Nanobody design against a DUF1801 domain-containing protein

The target is a DUF1801 domain-containing protein from Desulfotomaculum sp., and the sequence used here may be just one domain of it.

Target sequence: MYTKLIIDTLETLNTFDQIVVQIDQISSELRGRYMIFKARVLLLDGTNLRIYRAWKDGLEVVYNYYWLDQNNQLIIGWDNSHEVKGISTSPHHKHMGKQNIRVASDEITLANILNVIRDKILKS

The binder is a 121-residue nanobody (VHH), numbered sequentially along its chain rather than by an antibody scheme.

Starting design: QVQLQESGGGLVQAGGSLRLSCAASGRTSRISMMGWFRQAPGTEREFVAAIIVSKGNTYYADSVKGRFTISIDKAKNTVYLQMNSLKPEDTAVYYCAASDSADSDEDSVYWGQGTQVTVSS

Here is the predicted structure of the unmutated complex.
């Protein structure tokens, strides 16, 4: 059921309350056979994480997790929405830096991505 | 097992207000999150609001933020949804949900039977 997937997303975010200041712009909608969930997560250092998740028939088919600085410029983006030639985890990949350089990533769960962000925020 | 019972639904004119209640009974001590979802005819259930039981943190769908308020009475194991400035697009069956974060399987989310809210123009 799609509602459990939304609840699980919110509960995952809540387990990272050390770095999560606010979650807003929350929406969910059915578009055809897809359930779409979006949210914005304001983080402790003033950066934000933009969340897009889509499920078809209970299976996650699309994710975009874009970590943005205070000027909404990309720090790291994780997504599976495009094939990326030469990357072993395709369609799973991440975007690095302002040049949007795409690299391989096995950080494919929200919890893993939040661990990466938490470590980087707390390190500084 | 957790049982949830919603009440407070009804018919109201646009611009009006309603307050929904959801009383939890059974094994309620492990409930970590309670919330509300709604389903209009021909749609899937969509998220409305949630509250973290231990901390009181609240979350709202963008479509209801500023108009709806979720709150909890821990002594009564009851969550409330105050709905103000109601619009016809708020018309739906509203479902209470409760989550046990210590249990990772499908049986960890409990649902009420739903209460109808109808907003007329």
């Amino acid at each position: 059921m799609y509602t459990k997937l939304i609840i699980d997303t919110l509960e995952t975010l809540n387990t990272f309350d050390q770095i999560v200041v606010q979650i807003d712009q929350i929406s969910s909608e059915l578009r055809g056979r897809y359930m779409i969930f979006k949210a914005r997560v304001l983080l402790l250092d003033g950066t934000n994480l933009r969340i897009y998740r889509a499920w078809k028939d209970g299976l996650e088919v699309v994710y975009n997790y874009y970590w943005l600085d205070q000027n909404n410029q990309l720090i790291i983006g994780w997504d599976n929405s495009h094939e990326v030639k030469g990357i072993s985890t395709s369609p799973h990949h991440k975007h690095m830096g302002k040049q949007n350089i795409r690299v391989a990533s096995d950080e494919i769960t929200l919890a893993n991505i939040l661990n990466v962000i938490r470590d980087k925020i707390l390190k500084s | 097992q957790v049982q949830l019972q919603e009440s407070g639904g009804g018919l109201v004119q646009a611009g009006g207000s309603l307050r929904l209640s959801c009383a939890a009974s059974g094994r309620t001590s492990r409930i970590s999150m309670m919330g509300w979802f709604r389903q209009a005819p021909g749609t899937e259930r969509e998220f409305v609001a949630a509250i973290i039981v231990s901390k009181g943190n609240t979350y709202y769908a963008d479509s209801v933020k500023g108009r709806f308020t979720i709150s909890i009475d821990k002594a009564k194991n009851t969550v409330y949804l105050q709905m103000n400035s109601l619009k016809p697009e708020d018309t739906a069956v509203y479902y209470c949900a409760a989550s046990d974060s210590a249990d990772s399987d499908e049986d960890s989310v409990y649902w009420g039977q739903g209460t109808q809210v109808t907003v007329s123009s």

The site centers on the target's N-terminal helix, which presents nonpolar I6, I7 and L10 among polar T3, K4, D8, E11 and N14. Beside it lie D17 in a loop and a stretch of strand and loop from Q22 to L30. The starting nanobody covers this surface with its three CDR loops and a broad patch of framework. All structures and outcomes here are computed by a structure prediction model, and none is measured in a laboratory.

Round 1 makes M33Y in the binder's CDR1, and the design ranks far lower than the start. The methionine lies against target L10 and E11, whereas with tyrosine the model cannot place the nanobody reliably. A rigid aromatic ring may not fit where a flexible chain does, though there are no new contacts to check this against.

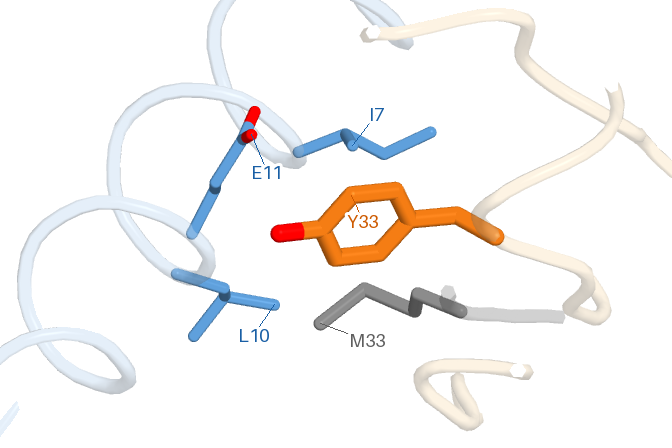
M33Y near target I7, L10 and E11, with the old side chain in gray, the new one in orange and the target's residues in blue. Throughout, dashed lines are the polar contacts of just the one model drawn; only those that persist from model to model count as bonds in the text.

Round 2 combines M33G with Y59L in CDR2 and comes out far behind in the prediction. Glycine removes the side chain that meets target L10 and E11, while leucine replaces the ring that rests on target I23. The position of the binder is again uncertain. Less nonpolar contact is a plausible cause, but the two mutations cannot be separated.

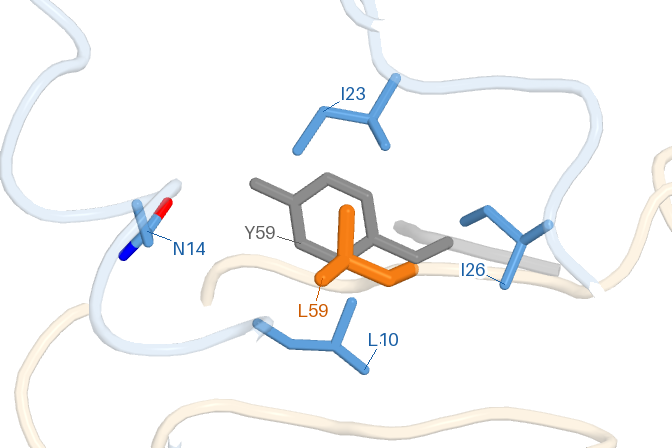
Y59L with target L10, N14, I23 and I26.

Round 3 tries M33N, which is predicted to be strongly deleterious. A short polar amide replaces the methionine beside target L10 and E11, and no dependable complex emerges. Together with the tyrosine result, this suggests that the position needs a side chain that is both nonpolar and pliable. The start remains the best design so far.

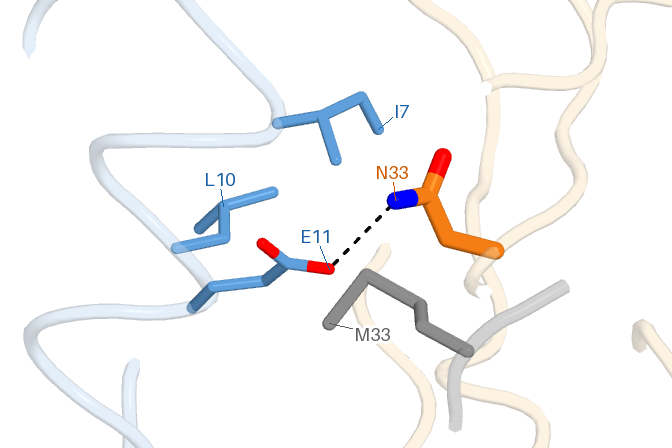
M33N with target I7, L10 and E11.

Round 4 pairs R30G in CDR1 with V109L in CDR3, and the design ranks higher. Position 30 has no consistent contact with the target before or after. V109 lies against target K4 and I7, while the longer leucine meets T3 and K4. Elsewhere, binder M33 gains target I7 and binder Y59 gains L10, although binder F37 loses I6. The nanobody may sit better along the helix, but neither mutation can be credited alone. Both are carried forward.

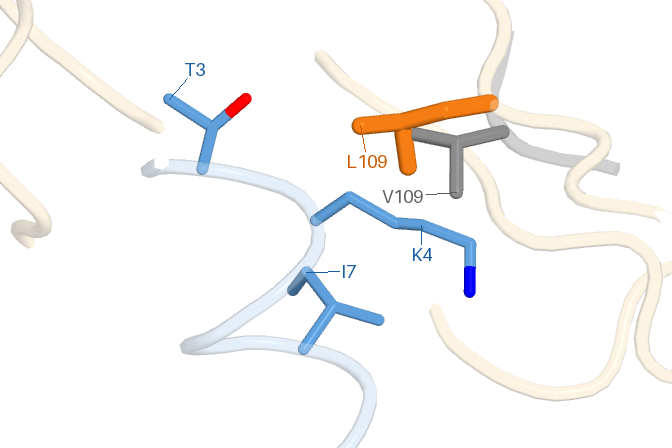
V109L with target T3, K4 and I7.

In round 5, E106D in CDR3 comes out ahead of the best design so far. The mutation keeps the negative charge and shortens the side chain by one carbon. E106 touches target K4 in the starting design but has no lasting contact by this stage, and neither does the aspartate. The contacts do not explain the gain. D106 is kept.

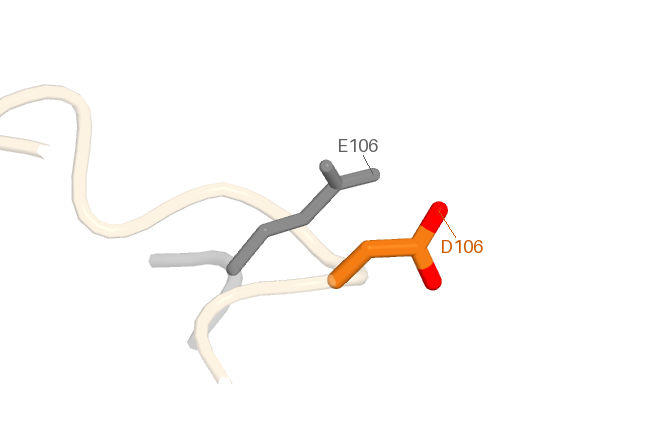
E106D, with no target residue close enough to be drawn.

Round 6 introduces S99H in CDR3, and the modelled interaction gets much weaker. The serine forms a hydrogen bond to target E11. Histidine keeps that bond and also presses against I7 and E11, while binder E44 picks up target L30. These added contacts do not account for the drop, although the larger ring may crowd a spot that suits a small side chain.

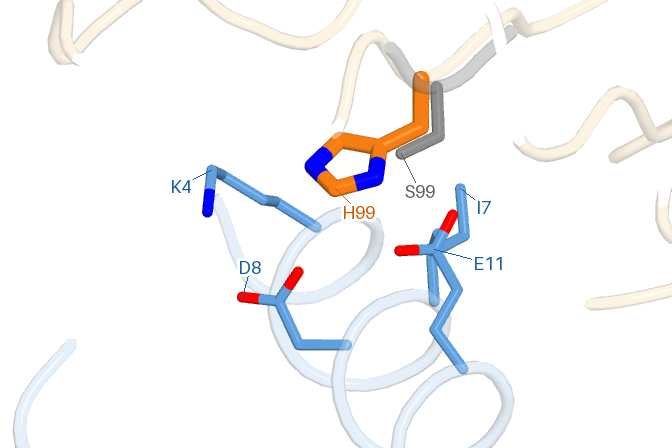
S99H with target K4, I7, D8 and E11.

Round 7 makes K55T in CDR2, which is inferior by the score. The lysine forms a salt bridge with target D17, just beyond the helix. Threonine is short and uncharged, and it only grazes target N14. Loss of the charge pair is the likely cost, and K55 stays.

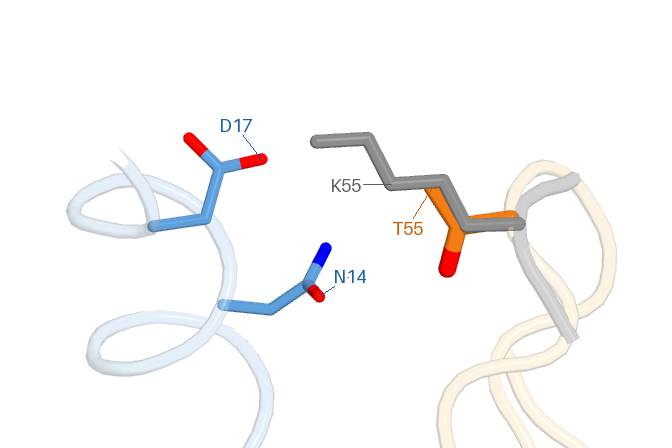
K55T with target N14 and D17.

Round 8 joins I52N in CDR2 with D107L in CDR3 and ranks far lower. Like the isoleucine, N52 touches target N14, and it adds a hydrogen bond there. L107 removes a negative charge close to target D8, contacts D8 and E11, and hydrogen bonds to K4 through its backbone.

These local changes look attractive, but binder M33 loses target I7, Y59 loses L10, and F47 loses its backbone hydrogen bond to S28. New contacts from binder R45 to target T3 and from K55 to D17 apparently do not compensate. The pair may shift the nanobody on the helix, with either mutation possibly responsible.

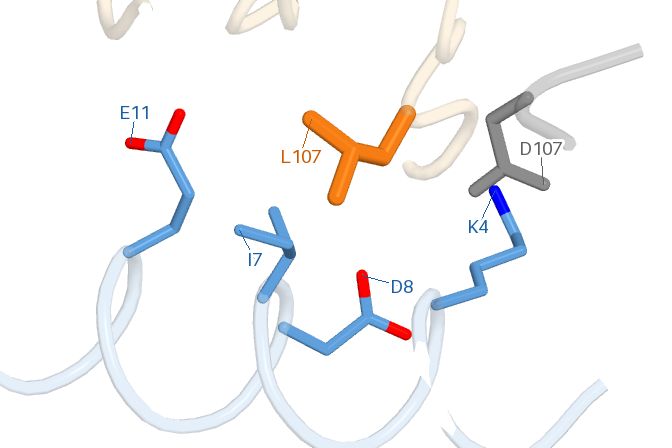
D107L with target K4, I7, D8 and E11.

Round 9 places S101P in CDR3, and the change is predicted to be beneficial. Neither residue engages the target consistently, and the contact gained lies elsewhere, between binder E44 and target L30. Proline restricts the backbone and may hold the loop in a useful shape, though the contacts cannot establish that. P101 joins G30, L109 and D106 in the best design so far.

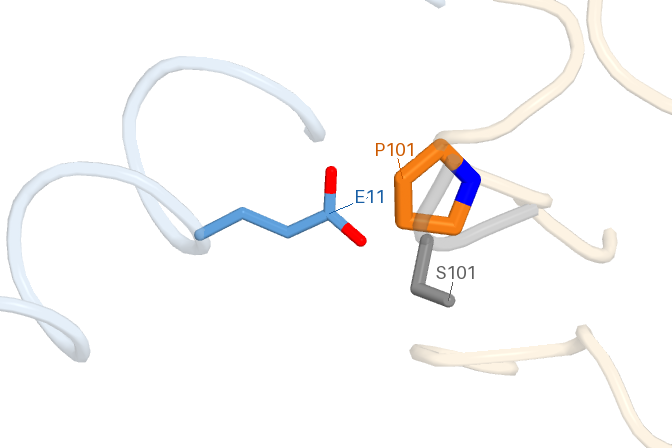
S101P with target E11.

With S32K in CDR1, round 10 falls far behind in the prediction. The serine hydrogen bonds to target E11. Lysine might seem a natural partner for a glutamate, yet it makes no persistent contact with the target. A short hydroxyl-bearing side chain probably meets E11 at a distance and angle that the long one cannot match.

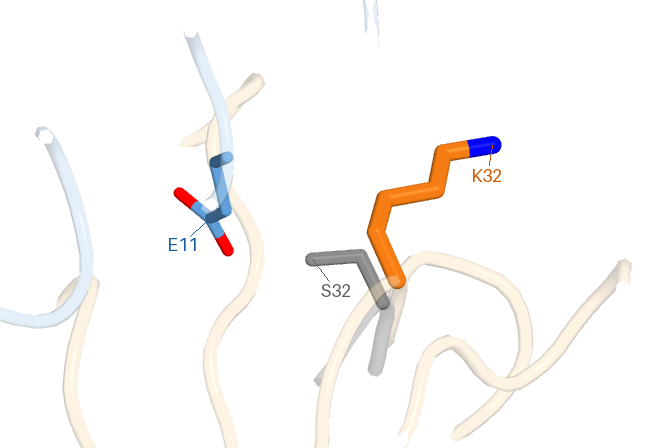
S32K with target E11.

Round 11 makes A50G in CDR2 and is markedly inferior by the score. The alanine only brushes target I7 and L10, and glycine loses even that. Binder M33 also loses target I7, Y59 loses L10, and R45 trades its backbone hydrogen bond to Y2 for contact with T3. The methyl group may support the surrounding nonpolar cluster, or glycine may make the backbone too flexible.

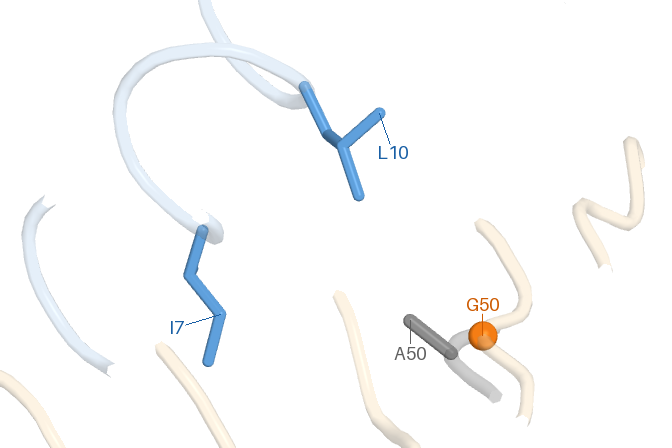
A50G with target I7 and L10.

Round 12 combines S32R with Y59F, and the modelled interaction gets weaker. Arginine gives up the serine's hydrogen bond to target E11 and makes only glancing contact with it. Phenylalanine keeps the tyrosine's contacts with target L10 and I23 and adds N14, which also gains a hydrogen bond from binder N57. The lost bond to E11 echoes S32K and may explain the decline, but the effect of Y59F alone is unknown.

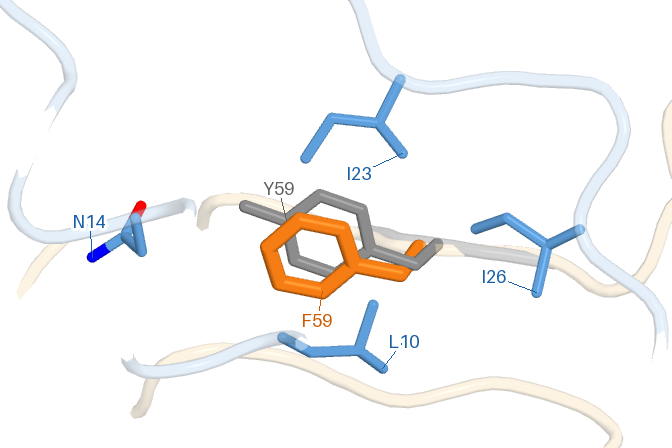
Y59F with target L10, N14, I23 and I26.

Round 13 tries D107S, which is predicted to be about neutral. In the best design so far, the aspartate rests against target M1. Serine instead makes a hydrogen bond to M1, backbone to backbone. The exchange suggests that the negative charge at this position matters little, and it is not carried forward.

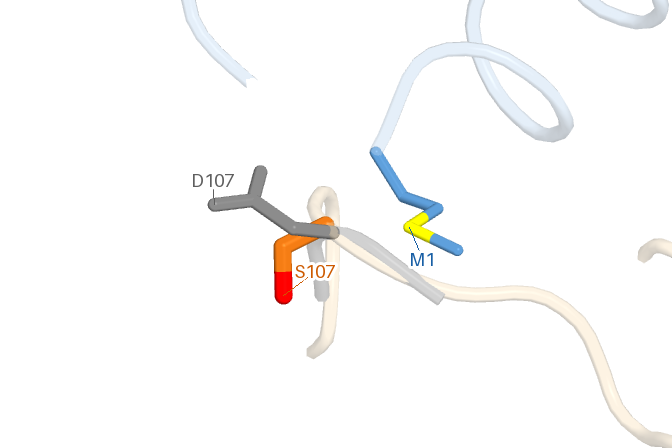
D107S with target M1.

Round 14 brings together S32Q and Y59W, and the design ranks much lower. Glutamine loses the hydrogen bond to target E11, while tryptophan retains L10 and I23 and reaches N14. Binder M33 loses target I7, F47 loses I6, and R45 again swaps its bond to Y2 for contact with T3, although S108 gains a hydrogen bond to K4. The bulky ring may displace its neighbors, but the change at position 32 could be enough by itself.

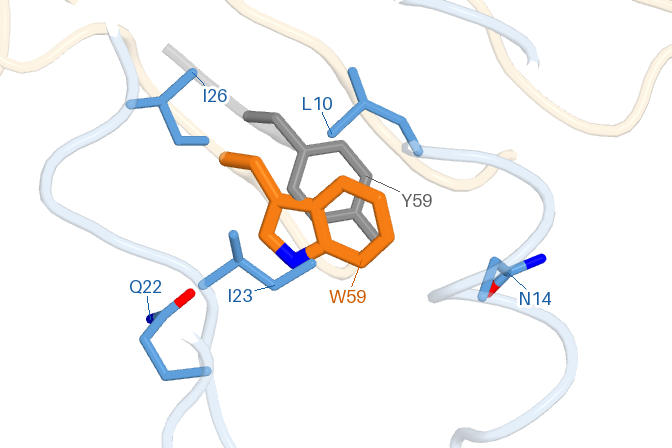
Y59W with target L10, N14, Q22, I23 and I26.

Round 15 pairs I52Y with S108W in CDR3 and comes out behind in the prediction. Where isoleucine touches target N14, tyrosine contacts both E11 and N14 and hydrogen bonds to the backbone of L10 and E11. S108 only skims target K4, whereas tryptophan spreads over K4, I7 and D8. Binder D106 gains a backbone hydrogen bond to K4, but Y59 loses target L10. The added bulk may disturb the existing fit, though neither mutation is tested alone.

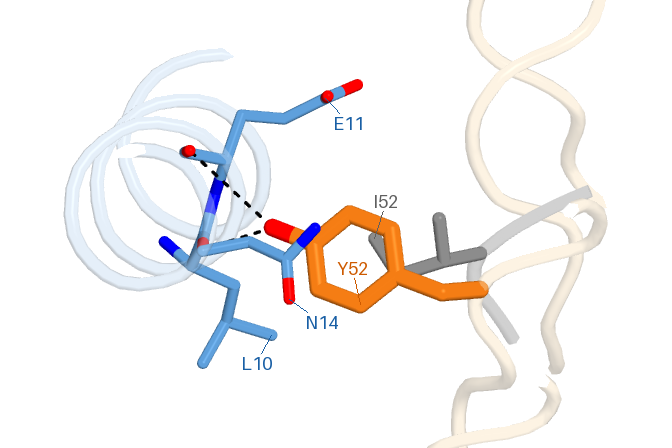
I52Y with target L10, E11 and N14.

The best design overall is the one from round 9, carrying R30G/S101P/E106D/V109L. It ranks far higher than the start, and its interface is predicted with confidence.

Final design: QVQLQESGGGLVQAGGSLRLSCAASGRTSGISMMGWFRQAPGTEREFVAAIIVSKGNTYYADSVKGRFTISIDKAKNTVYLQMNSLKPEDTAVYYCAASDPADSDDDSLYWGQGTQVTVSS

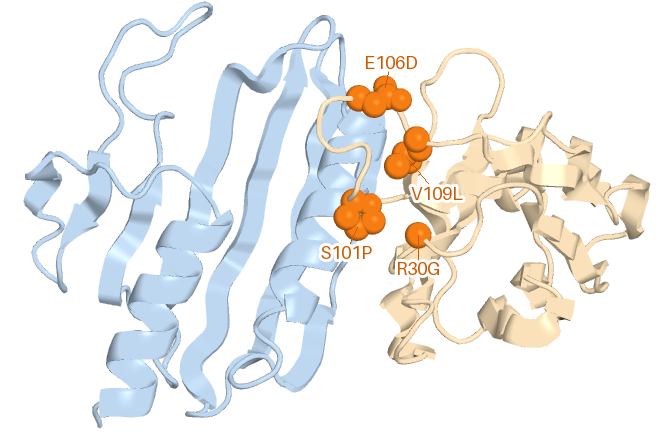
The whole final complex, with the target in pale blue, the binder in pale orange and the side chains that differ from the start as orange spheres.

The predictions favor a binder that covers the target helix with closely fitted nonpolar side chains. Flexible M33 lies over target I7, L10 and E11, with small A50 nearby and an aromatic ring at position 59 bridging L10 and I23. Binder L109, F37 and W111 gather around target T3, with the first two also reaching I7, and F47 covers I6, L10 and I26. Backbone hydrogen bonds link binder R45, F47 and D62 to target Y2, S28 and I26, respectively, and binder E44 meets Y2, L30 and M35. These framework residues are never varied, so their importance is inferred from contacts alone.

On the polar side of the site, the predictions favor small serines at binder positions 32 and 99 near target E11, a lysine at 55 for D17, and the original isoleucine at 52 beside N14. The best design also has G30, P101 and D106, none in regular contact with the target, so positions off the interface deserve attention too. The predictions argue against replacing M33, removing the methyl group at 50, or putting larger residues at 32 or 99. Extra contacts alone are a poor guide, especially when they come at the expense of those from binder M33 to target I7 and from binder Y59 to target L10.